# Side-chain replacements in a nanobody directed at a cystatin domain-containing protein

The target was a cystatin domain-containing protein from Mesangiospermae.

Target sequence: MAKLARALILSLLLLSITASVNGYDRLVGGRSEVKDVKKNKEVQELGKFSVEEFNRSQQRQGKVIRNVAFGRLRFSQVLEAQKQVVSGIKYYLTIEATTGENGEIQMFDSIVVIKPWLHSKELLKFAPSE

Starting nanobody (VHH), numbered sequentially: EVQLVESGGGLVQPGGSLRLSCAASGFTFSELAMSWVRQAPGKGLEWIGRIYTTGVTKYNPSLKSLVTISRDNSKNTLYLQMNSLRAEDTATYYCARTFMFLGRFDSGTIEYWGQGTTVTVSS

A model of the two together, with the target as the first chain:
């Protein structure tokens, strides 16, 4: 098991090195960690956008969704992020936010796509972290 | 090059405690979240918990009462404190740079794992 897991890890490392040497198309398809997320203003603004867009989508759907879960969320911070170069930049964010009127702190996962040439941001998914 | 080296495993009696260490190098440790995972003999990988750069922790609910994760950024070291150990906690324990998203490991990320340290809980 450990030798097989090591072989798989080494194979993934070799594929990563090969992709770097042979071009960008494989790296463009892969995810990378965003370092020092707490000081990354762009990522923190994307987390805030995710929470605000989720709140707005709850209002647009009216009273039907009031019985679901969280109430209006208050953004606190992004705890972790990954990005992926696609047709734009896809971010995978782990967000800390305060729920409803009880003030409970919970974690949420969001997926946001940015297309800078269109000046657009789109929230693709927002859900509690499991 | 990223390196993760676990230590502190060994034989411990049921009910005992043990502290595992993970020495990290080849990256700026303070800027990245870190995880502990384990693999019991004949079983798959089980996520133990994660510590974010802010110090916030998240644990596997089934292990939350057993474990505490901490980090010392000045020493580039990750820790796992385990208490009230049981025979079923016998496993190889790994520190890792992994990403958990929507409750599962994400295969789209390069994962770095140490060689592991073995903990045996036996009387």
């Amino acid at each position: 098991m450990a030798k097989l897991a090591r072989a798989l890890i080494l194979s993934l490392l070799l594929l990563s090195i090969t992709a770097s040497v042979n071009g960008y198309d494989r790296l463009v398809g892969g995810r990378s960690e965003v370092k020092d997320v707490k000081k990354n203003k762009e990522v923190q603004e994307l987390g805030k956008f995710s929470v605000e867009e989720f709140n707005r989508s709850q209002q647009r759907q009216g009273k039907v969704i009031r019985n679901v879960a969280f109430g209006r969320l208050r953004f606190s911070q992004v705890l972790e992020a990954q990005k992926q170069v696609v047709s734009g930049i896809k971010y995978y964010l782990t967000i800390e936010a305060t729920t409803g009127e009880n003030g409970e702190i919970q974690m949420f996962d969001s997926i946001v796509v940015i297309k800078p040439w269109l000046h657009s941001k789109e929230l693709l998914k927002f859900a509690p972290s499991e | 090059e990223v390196q993760l080296v676990e230590s502190g495993g060994g034989l411990v009696q049921p009910g005992g405690s043990l502290r595992l260490s993970c020495a990290a190098s080849g990256f700026t440790f303070s800027e990245l979240a870190m995880s502990w995972v384990r693999q019991a003999p004949g079983k798959g990988l089980e996520w133990i918990g994660r510590i974010y750069t802010t110090g916030v922790t998240k644990y596997n609910p089934s292990l939350k009462s057993l474990v505490t994760i901490s980090r010392d950024n000045s020493k580039n070291t990750l820790y796992l404190q385990m208490n009230s150990l049981r025979a079923e906690d016998t496993a190889t324990y790994y520190c890792a740079r992994t990403f958990m998203f929507l409750g599962r490991f994400d295969s789209g990320t390069i994962e770095y794992w140490g060689q592991g340290t073995t903990v045996t809980v036996s009387s």

All structures and binding outcomes below were predicted computationally, and none was measured experimentally.

## 1. Mutant L102->K

For the binder replacement L102->K, the predicted verdict was a greatly impaired binder. In the starting design, this CDR3 leucine lay against target D109 and K125, and its backbone hydrogen-bonded to D109. Lysine gave no reliable pose, perhaps because it traded compact nonpolar packing for a positive charge beside target K125. The starting design remained the incumbent.

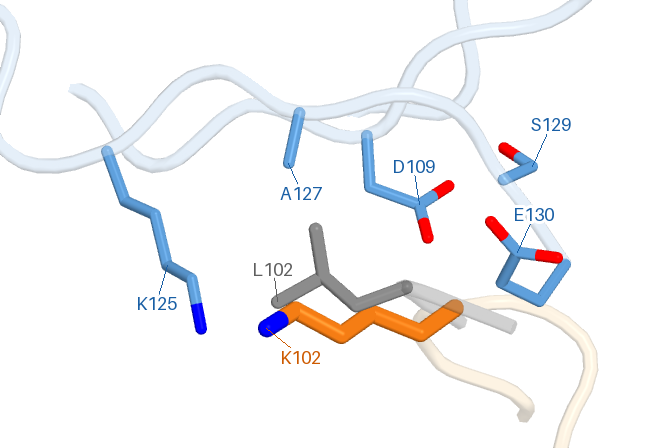
L102->K beside target D109, K125, A127, S129 and E130, with the old side chain in gray, the new one in orange and target residues in blue. In every panel, a dashed line is a polar contact in that particular model; the discussion ignores those that don't recur across predictions.

## 2. Mutant K58->A, I110->P

The mutant with K58->A and I110->P seemed, in the prediction, to bind more strongly than the incumbent. In CDR2, K58 had touched target M107 and E130, whereas alanine retained only M107. Neither isoleucine nor proline at CDR3 position 110 made a persistent contact, and binder F101 lost its packing against target L93.

The contacts did not explain the gain. Proline may have restrained the loop favorably, but neither replacement was tested alone. Both were carried forward.

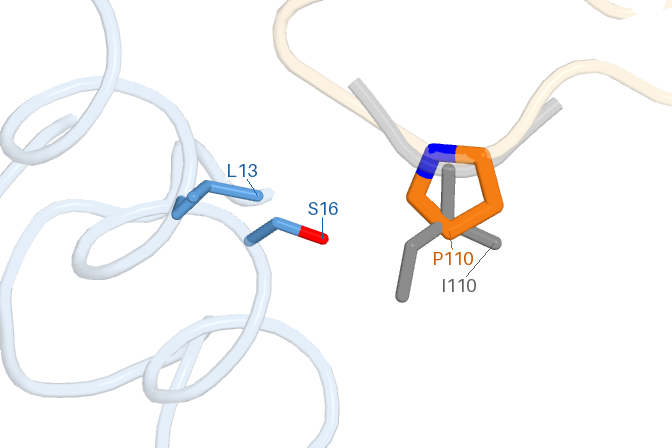
I110->P, shown with target L13 and S16.

## 3. Mutant R50->S

With R50->S, the predicted affinity fell far below that of the incumbent. The CDR2 arginine had formed a salt bridge with E80 on a target strand, and the mutant could not be placed with confidence. Serine is short and uncharged, so the result suggested that this charge pair helped anchor the binder. Arginine was retained.

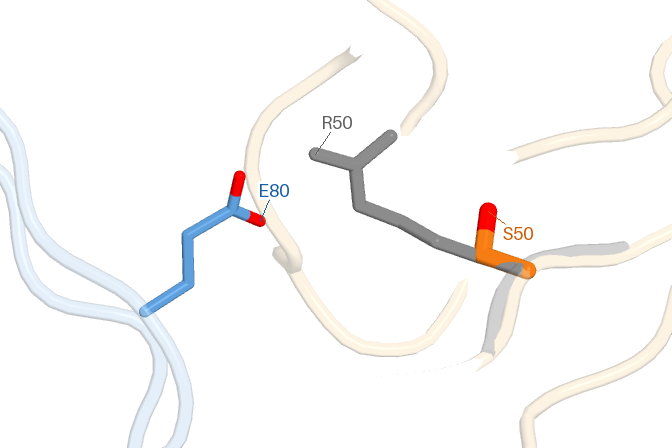
R50->S laid onto the incumbent's pose, with target E80.

## 4. Mutant G103->K

The computed verdict on G103->K was an impaired binder. The backbone of this CDR3 glycine had hydrogen-bonded to that of target S129, while lysine held no stable contact. In the shifted pose, binder A33 met target E80, but binder F99 lost target E80 and Y92, and binder F101 lost target S110. Glycine probably permitted a close approach or backbone shape that lysine did not, and it was kept.

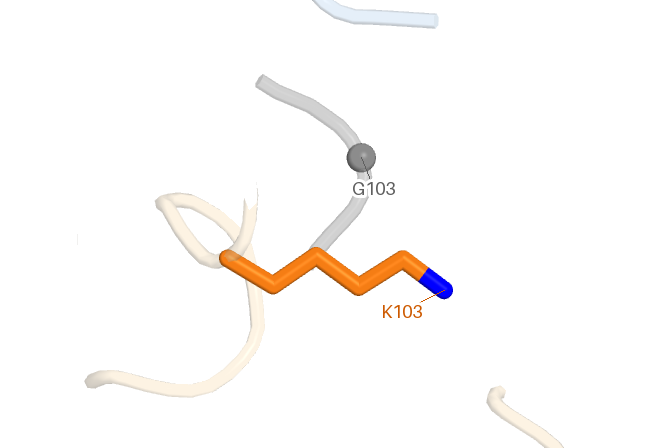
G103->K, with the old binder laid onto the new pose and no target residue near enough to draw.

## 5. Mutant Y52->W, F101->W

As modelled, the mutant with Y52->W and F101->W appeared to bind far less strongly than the incumbent. Y52 in CDR2 had rested on target L79, E80, T94 and M107, and F101 in CDR3 on target Y92, D109, S110 and I111. No dependable pose emerged with the tryptophans. Their larger rings may not have fitted against these strands, although either replacement could have been responsible. Neither was adopted.

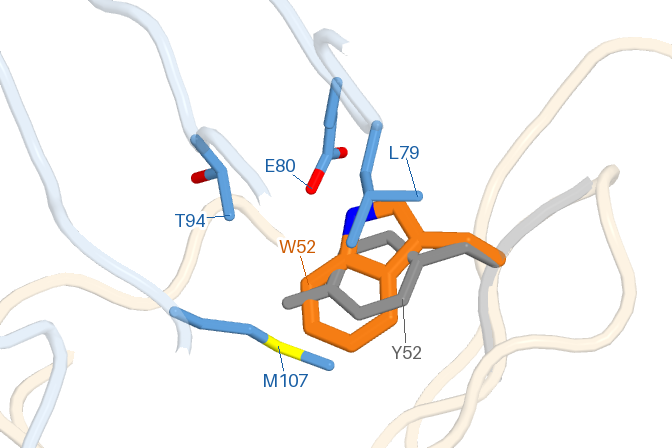
Y52->W laid onto the incumbent's pose, with target L79, E80, T94 and M107.

## 6. Mutant T109->G

With T109->G, the predicted affinity rose. The CDR3 threonine had packed against target R31, S32 and Q82 and hydrogen-bonded to Q82. Glycine only grazed target R31 and Q82, and the pose moved. Losing these contacts did not itself explain an improvement, but a smaller, more flexible residue may have let the loop settle more comfortably. This mutant became the incumbent.

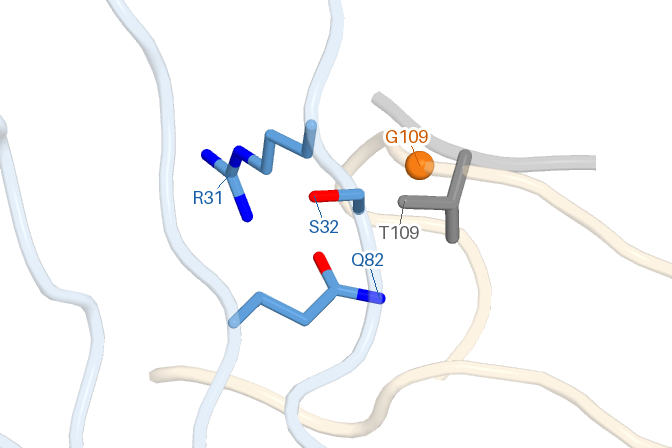
T109->G, shown with target R31, S32 and Q82.

## 7. Mutant T54->D, L102->M

For T54->D with L102->M, the predicted verdict was severely impaired binding. T54 in CDR2 had only brushed target K38, Q77 and L79, while binder L102 had supplied packing on target D109 and K125 and a backbone hydrogen bond. The mutant had no trustworthy pose. A charge near target L79, or a flexible chain in place of branched leucine, could have been costly, but the effects were not separated. The incumbent stood.

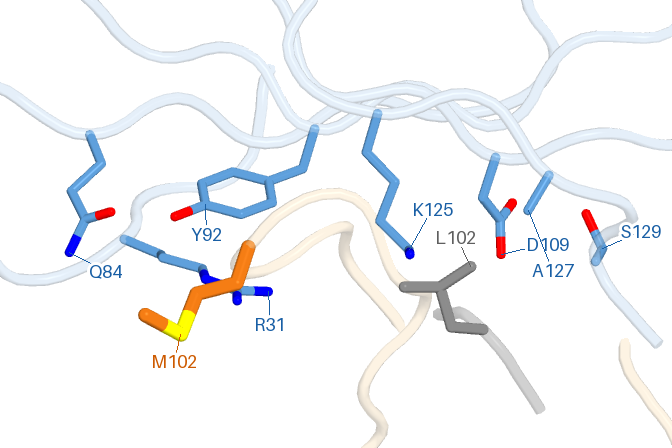
L102->M laid onto the incumbent's pose, among target residues including Y92, D109, K125 and S129.

## 8. Mutant E31->D, L102->N

The mutant with E31->D and L102->N seemed, by prediction, to bind much less strongly than the incumbent. E31 in CDR1 had packed against target K35 and D36 and shared a backbone hydrogen bond with D36. In the altered pose, aspartate kept only the unfavorable proximity to that residue's negative charge.

Binder N102 preserved the backbone bond to target D109 and added a hydrogen bond to target K125, but lost leucine's packing. The new polar contact apparently did not offset the combined losses, and both replacements were discarded.

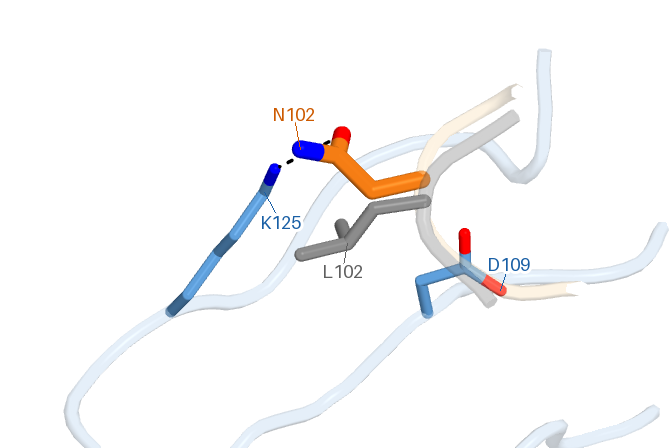
L102->N with target D109 and K125, the old binder laid onto the new pose.

## 9. Mutant T54->Y, G103->D

With T54->Y and G103->D, the computed affinity dropped sharply. Binder T54 had lightly touched target K38, Q77 and L79, and binder G103 had bonded to the backbone of target S129. No convincing complex was obtained for the mutant. Tyrosine may have crowded the CDR2 edge, or the loss of glycine may have disturbed CDR3, as suggested by mutant 4. The incumbent was unchanged.

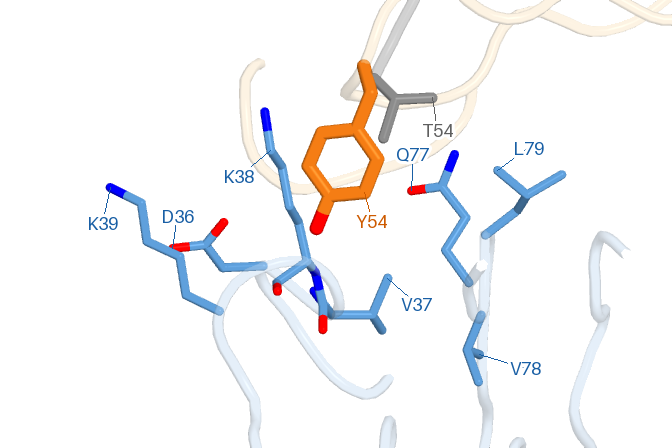
T54->Y laid onto the incumbent's pose, near target residues including D36, K38, Q77 and L79.

## 10. Mutant A33->Y, M100->K

The modelled verdict on A33->Y with M100->K was a much poorer binder. A33 in CDR1 had made only marginal contact with target E80, as had M100 in CDR3 with target T94. The mutant lacked a reliable pose. Such light contacts seemed too small a loss to explain this, so the added bulk or charge was the likelier cause. Neither replacement was kept.

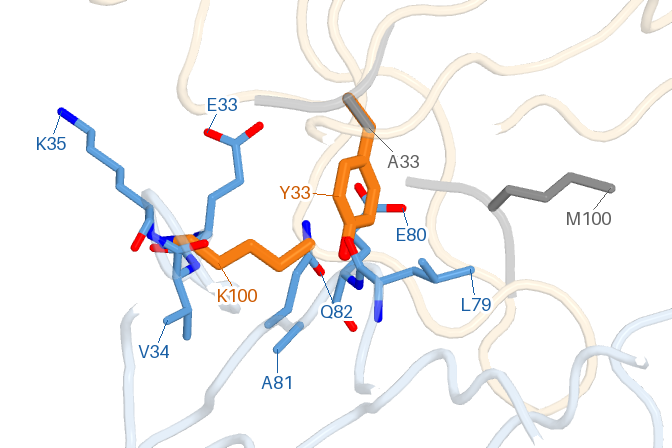
A33->Y and M100->K laid onto the incumbent's pose, with target E33 to K35 and L79 to Q82.

## 11. Mutant F101->Y, L102->D

In the prediction, the mutant with F101->Y and L102->D appeared to bind far more weakly than the incumbent. Binder F101 had lain on target Y92, D109 and I111, and binder L102 on target D109 and K125. The mutant could not be positioned reliably. Both replacements made this hydrophobic part of CDR3 more polar, and aspartate may also have been repelled by target D109. Their separate costs were unknown, and both were dropped.

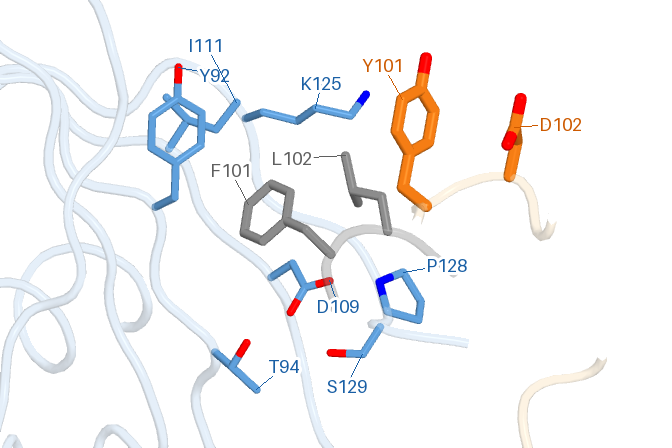
F101->Y and L102->D laid onto the incumbent's pose, with target residues including Y92, D109, I111 and K125.

## 12. Mutant E111->S

With E111->S, the predicted affinity increased. Neither residue at this CDR3 position touched the target consistently. The pose shifted, however, and binder S107 gained a hydrogen bond to target R31 while binder P110 gained packing against target E33. The benefit therefore appeared indirect: removing a negative charge may have eased the approach to target E33 or allowed the loop to rearrange. This mutant became the incumbent.

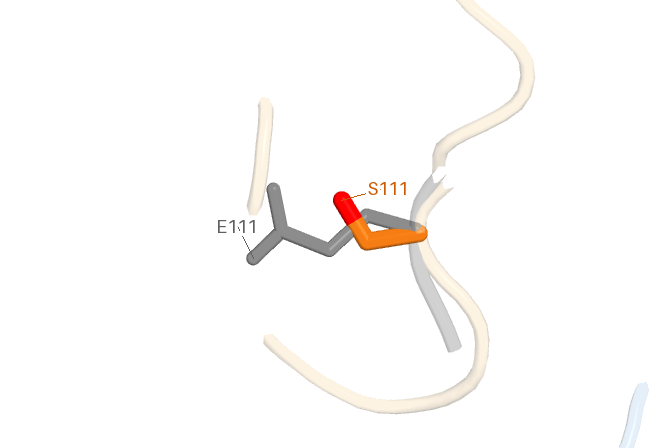
E111->S, with no target residue close enough to be drawn.

## 13. Mutant A58->I, F99->N

For A58->I with F99->N, the computed verdict was a greatly weakened binder. A58 in CDR2 had contacted target M107, and F99 in CDR3 had covered target E80, A81, Q82 and Y92. No credible pose remained. Small, polar asparagine was unlikely to reproduce the ring's broad packing, although a poor fit of branched isoleucine could also have contributed. The incumbent was retained.

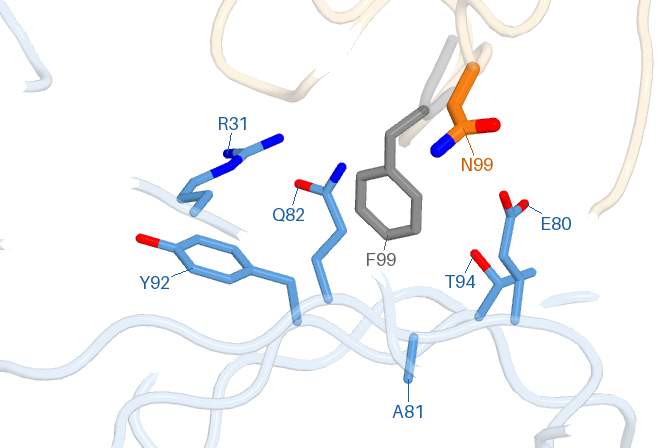
F99->N laid onto the incumbent's pose, with target R31, E80, A81, Q82, Y92 and T94.

## 14. Mutant Y52->M

The Y52->M mutant seemed, as computed, to bind much less strongly than the incumbent. The CDR2 tyrosine had spanned target L79, E80, T94 and M107, whereas methionine yielded no dependable pose. Hydrophobic character alone thus appeared insufficient. A need for a flat ring of about tyrosine's size would fit both this result and mutant 5. Tyrosine was kept.

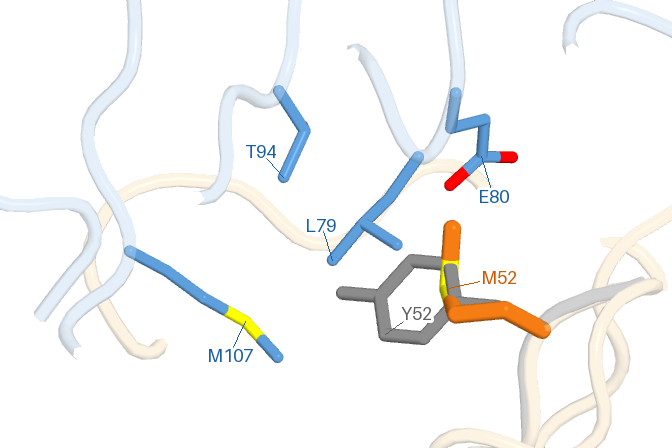
Y52->M laid onto the incumbent's pose, with target L79, E80, T94 and M107.

## 15. Mutant A33->E

With A33->E, the modelled affinity fell steeply. The CDR1 alanine had just reached target E80, and the mutant could not be placed with any certainty. Glutamate probably brought bulk and like charge too near that residue, and may have interfered with its salt bridge to binder R50. A preference for a small side chain was also consistent with mutant 10. Alanine stayed.

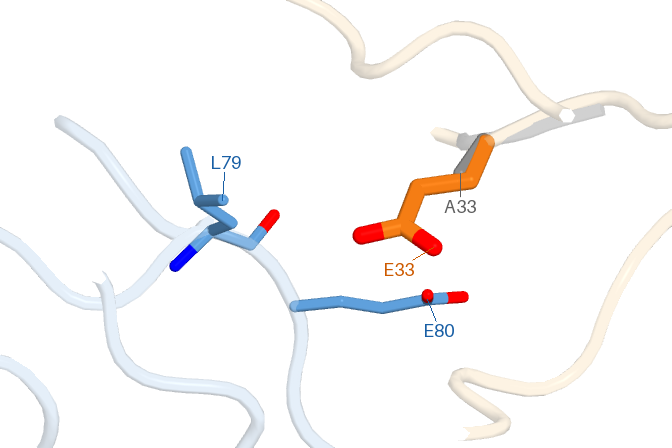
A33->E laid onto the incumbent's pose, with target L79 and E80.

## 16. Mutant F99->W

The predicted verdict on F99->W was an impaired binder. Tryptophan kept the phenylalanine's contacts with target E80, A81, Q82 and Y92. Target R31 gained a salt bridge with binder D106 and packing with binder P110, but lost its hydrogen bond to binder S107. Binder T54 also lost its packing on target K38. These exchanges did not clearly explain the decline, though the larger ring may have displaced its CDR3 neighbors. Phenylalanine was retained.

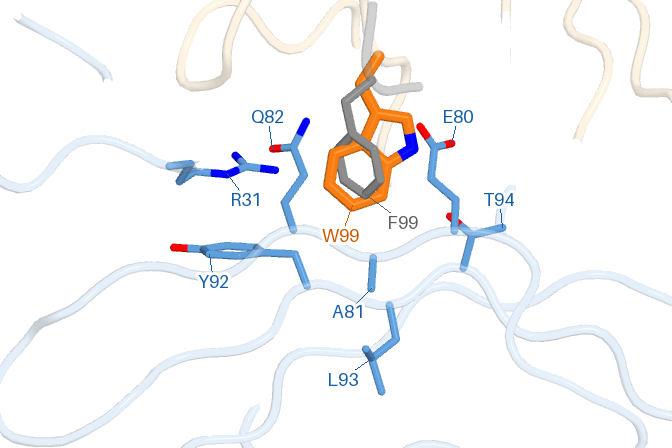
F99->W among target residues including R31, E80, A81, Q82 and Y92.

## 17. Mutant L102->M, G103->R

The mutant with L102->M and G103->R appeared, in the model, to bind less strongly than the incumbent. Methionine lost leucine's hold on target D109 and K125, and arginine merely skimmed target S129 and E130, without glycine's backbone hydrogen bond. As the pose moved, binder F99 left target E80 and A81 and met target L27. Binder A33 packed against target E80, and the backbone of binder T98 bonded to target Q82.

The new contacts apparently did not compensate for releasing this part of CDR3. Neither replacement was tested alone or carried forward.

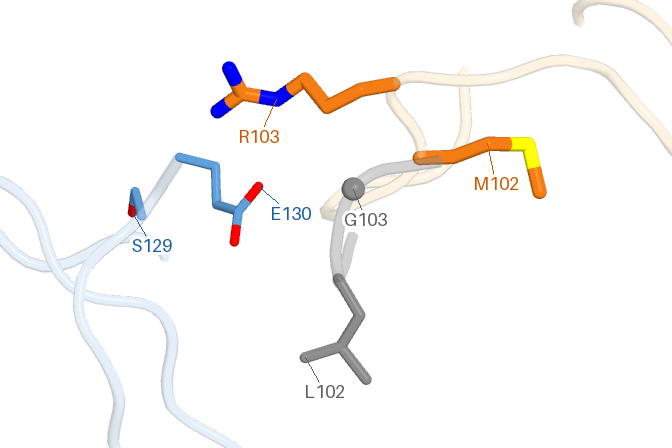
L102->M and G103->R with target S129 and E130, the old binder laid onto the new pose.

## 18. Mutant T98->F

With T98->F, the predicted affinity fell. Both threonine and phenylalanine at this CDR3 position made only glancing contact with target E80. The pose changed, binder F101 lost its packing on target L93, and binder S107 lost its hydrogen bond to target R31. The ring probably perturbed the loop without adding useful contact, and the incumbent stood.

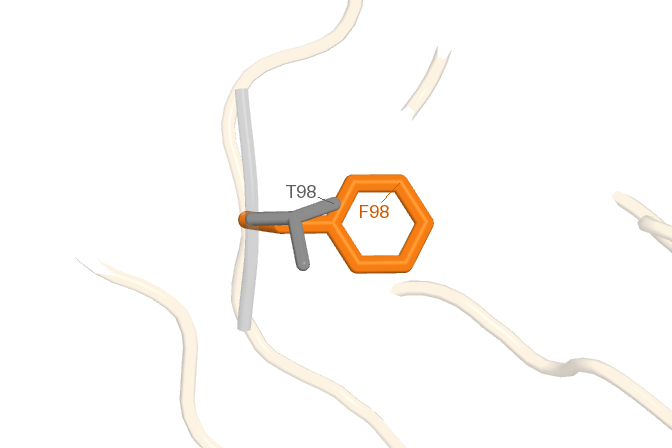
T98->F, with no target residue near enough to be shown.

## Final design and interface preferences

The best design was mutant 12, which carried K58->A, T109->G, I110->P and E111->S. It was predicted to bind far better than the starting design, with a confidently modelled interface.

Final sequence: EVQLVESGGGLVQPGGSLRLSCAASGFTFSELAMSWVRQAPGKGLEWIGRIYTTGVTAYNPSLKSLVTISRDNSKNTLYLQMNSLRAEDTATYYCARTFMFLGRFDSGGPSYWGQGTTVTVSS

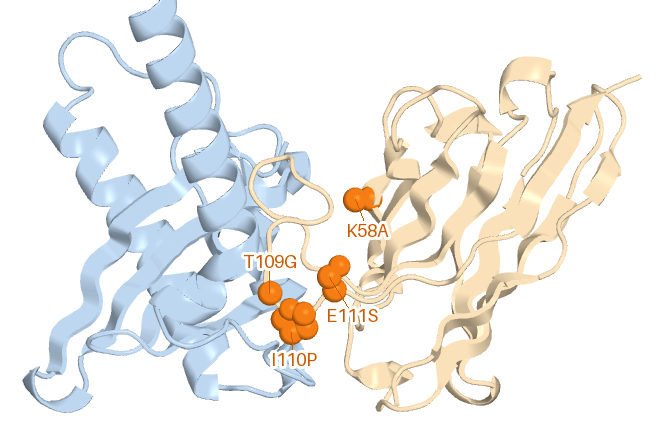
The final complex, with the target in pale blue, the binder in pale orange and side chains differing from the start as orange spheres.

The predictions favored a binder that covered the target's strands with closely fitted aromatic rings: Y52 over target L79, E80, T94 and M107, F99 over target E80 to Q82 and Y92, and F101 over target Y92, L93, D109 and I111. Binder R50 and R97 supplied positive partners for target E80 and E33, respectively, although only R50 was tested. Binder E31, L102 and G103 formed backbone hydrogen bonds to target D36, D109 and S129, respectively, with nonpolar leucine preferred at 102 and glycine at 103.

Around this core, the predictions favored smaller residues in the binder, namely glycine at 109 and serine at 111, along with the pairing of alanine at 58 and proline at 110. They disfavored removing the charge at 50 or the ring at 52, enlarging 98 or 99, and placing long, charged side chains at 33, 102 or 103.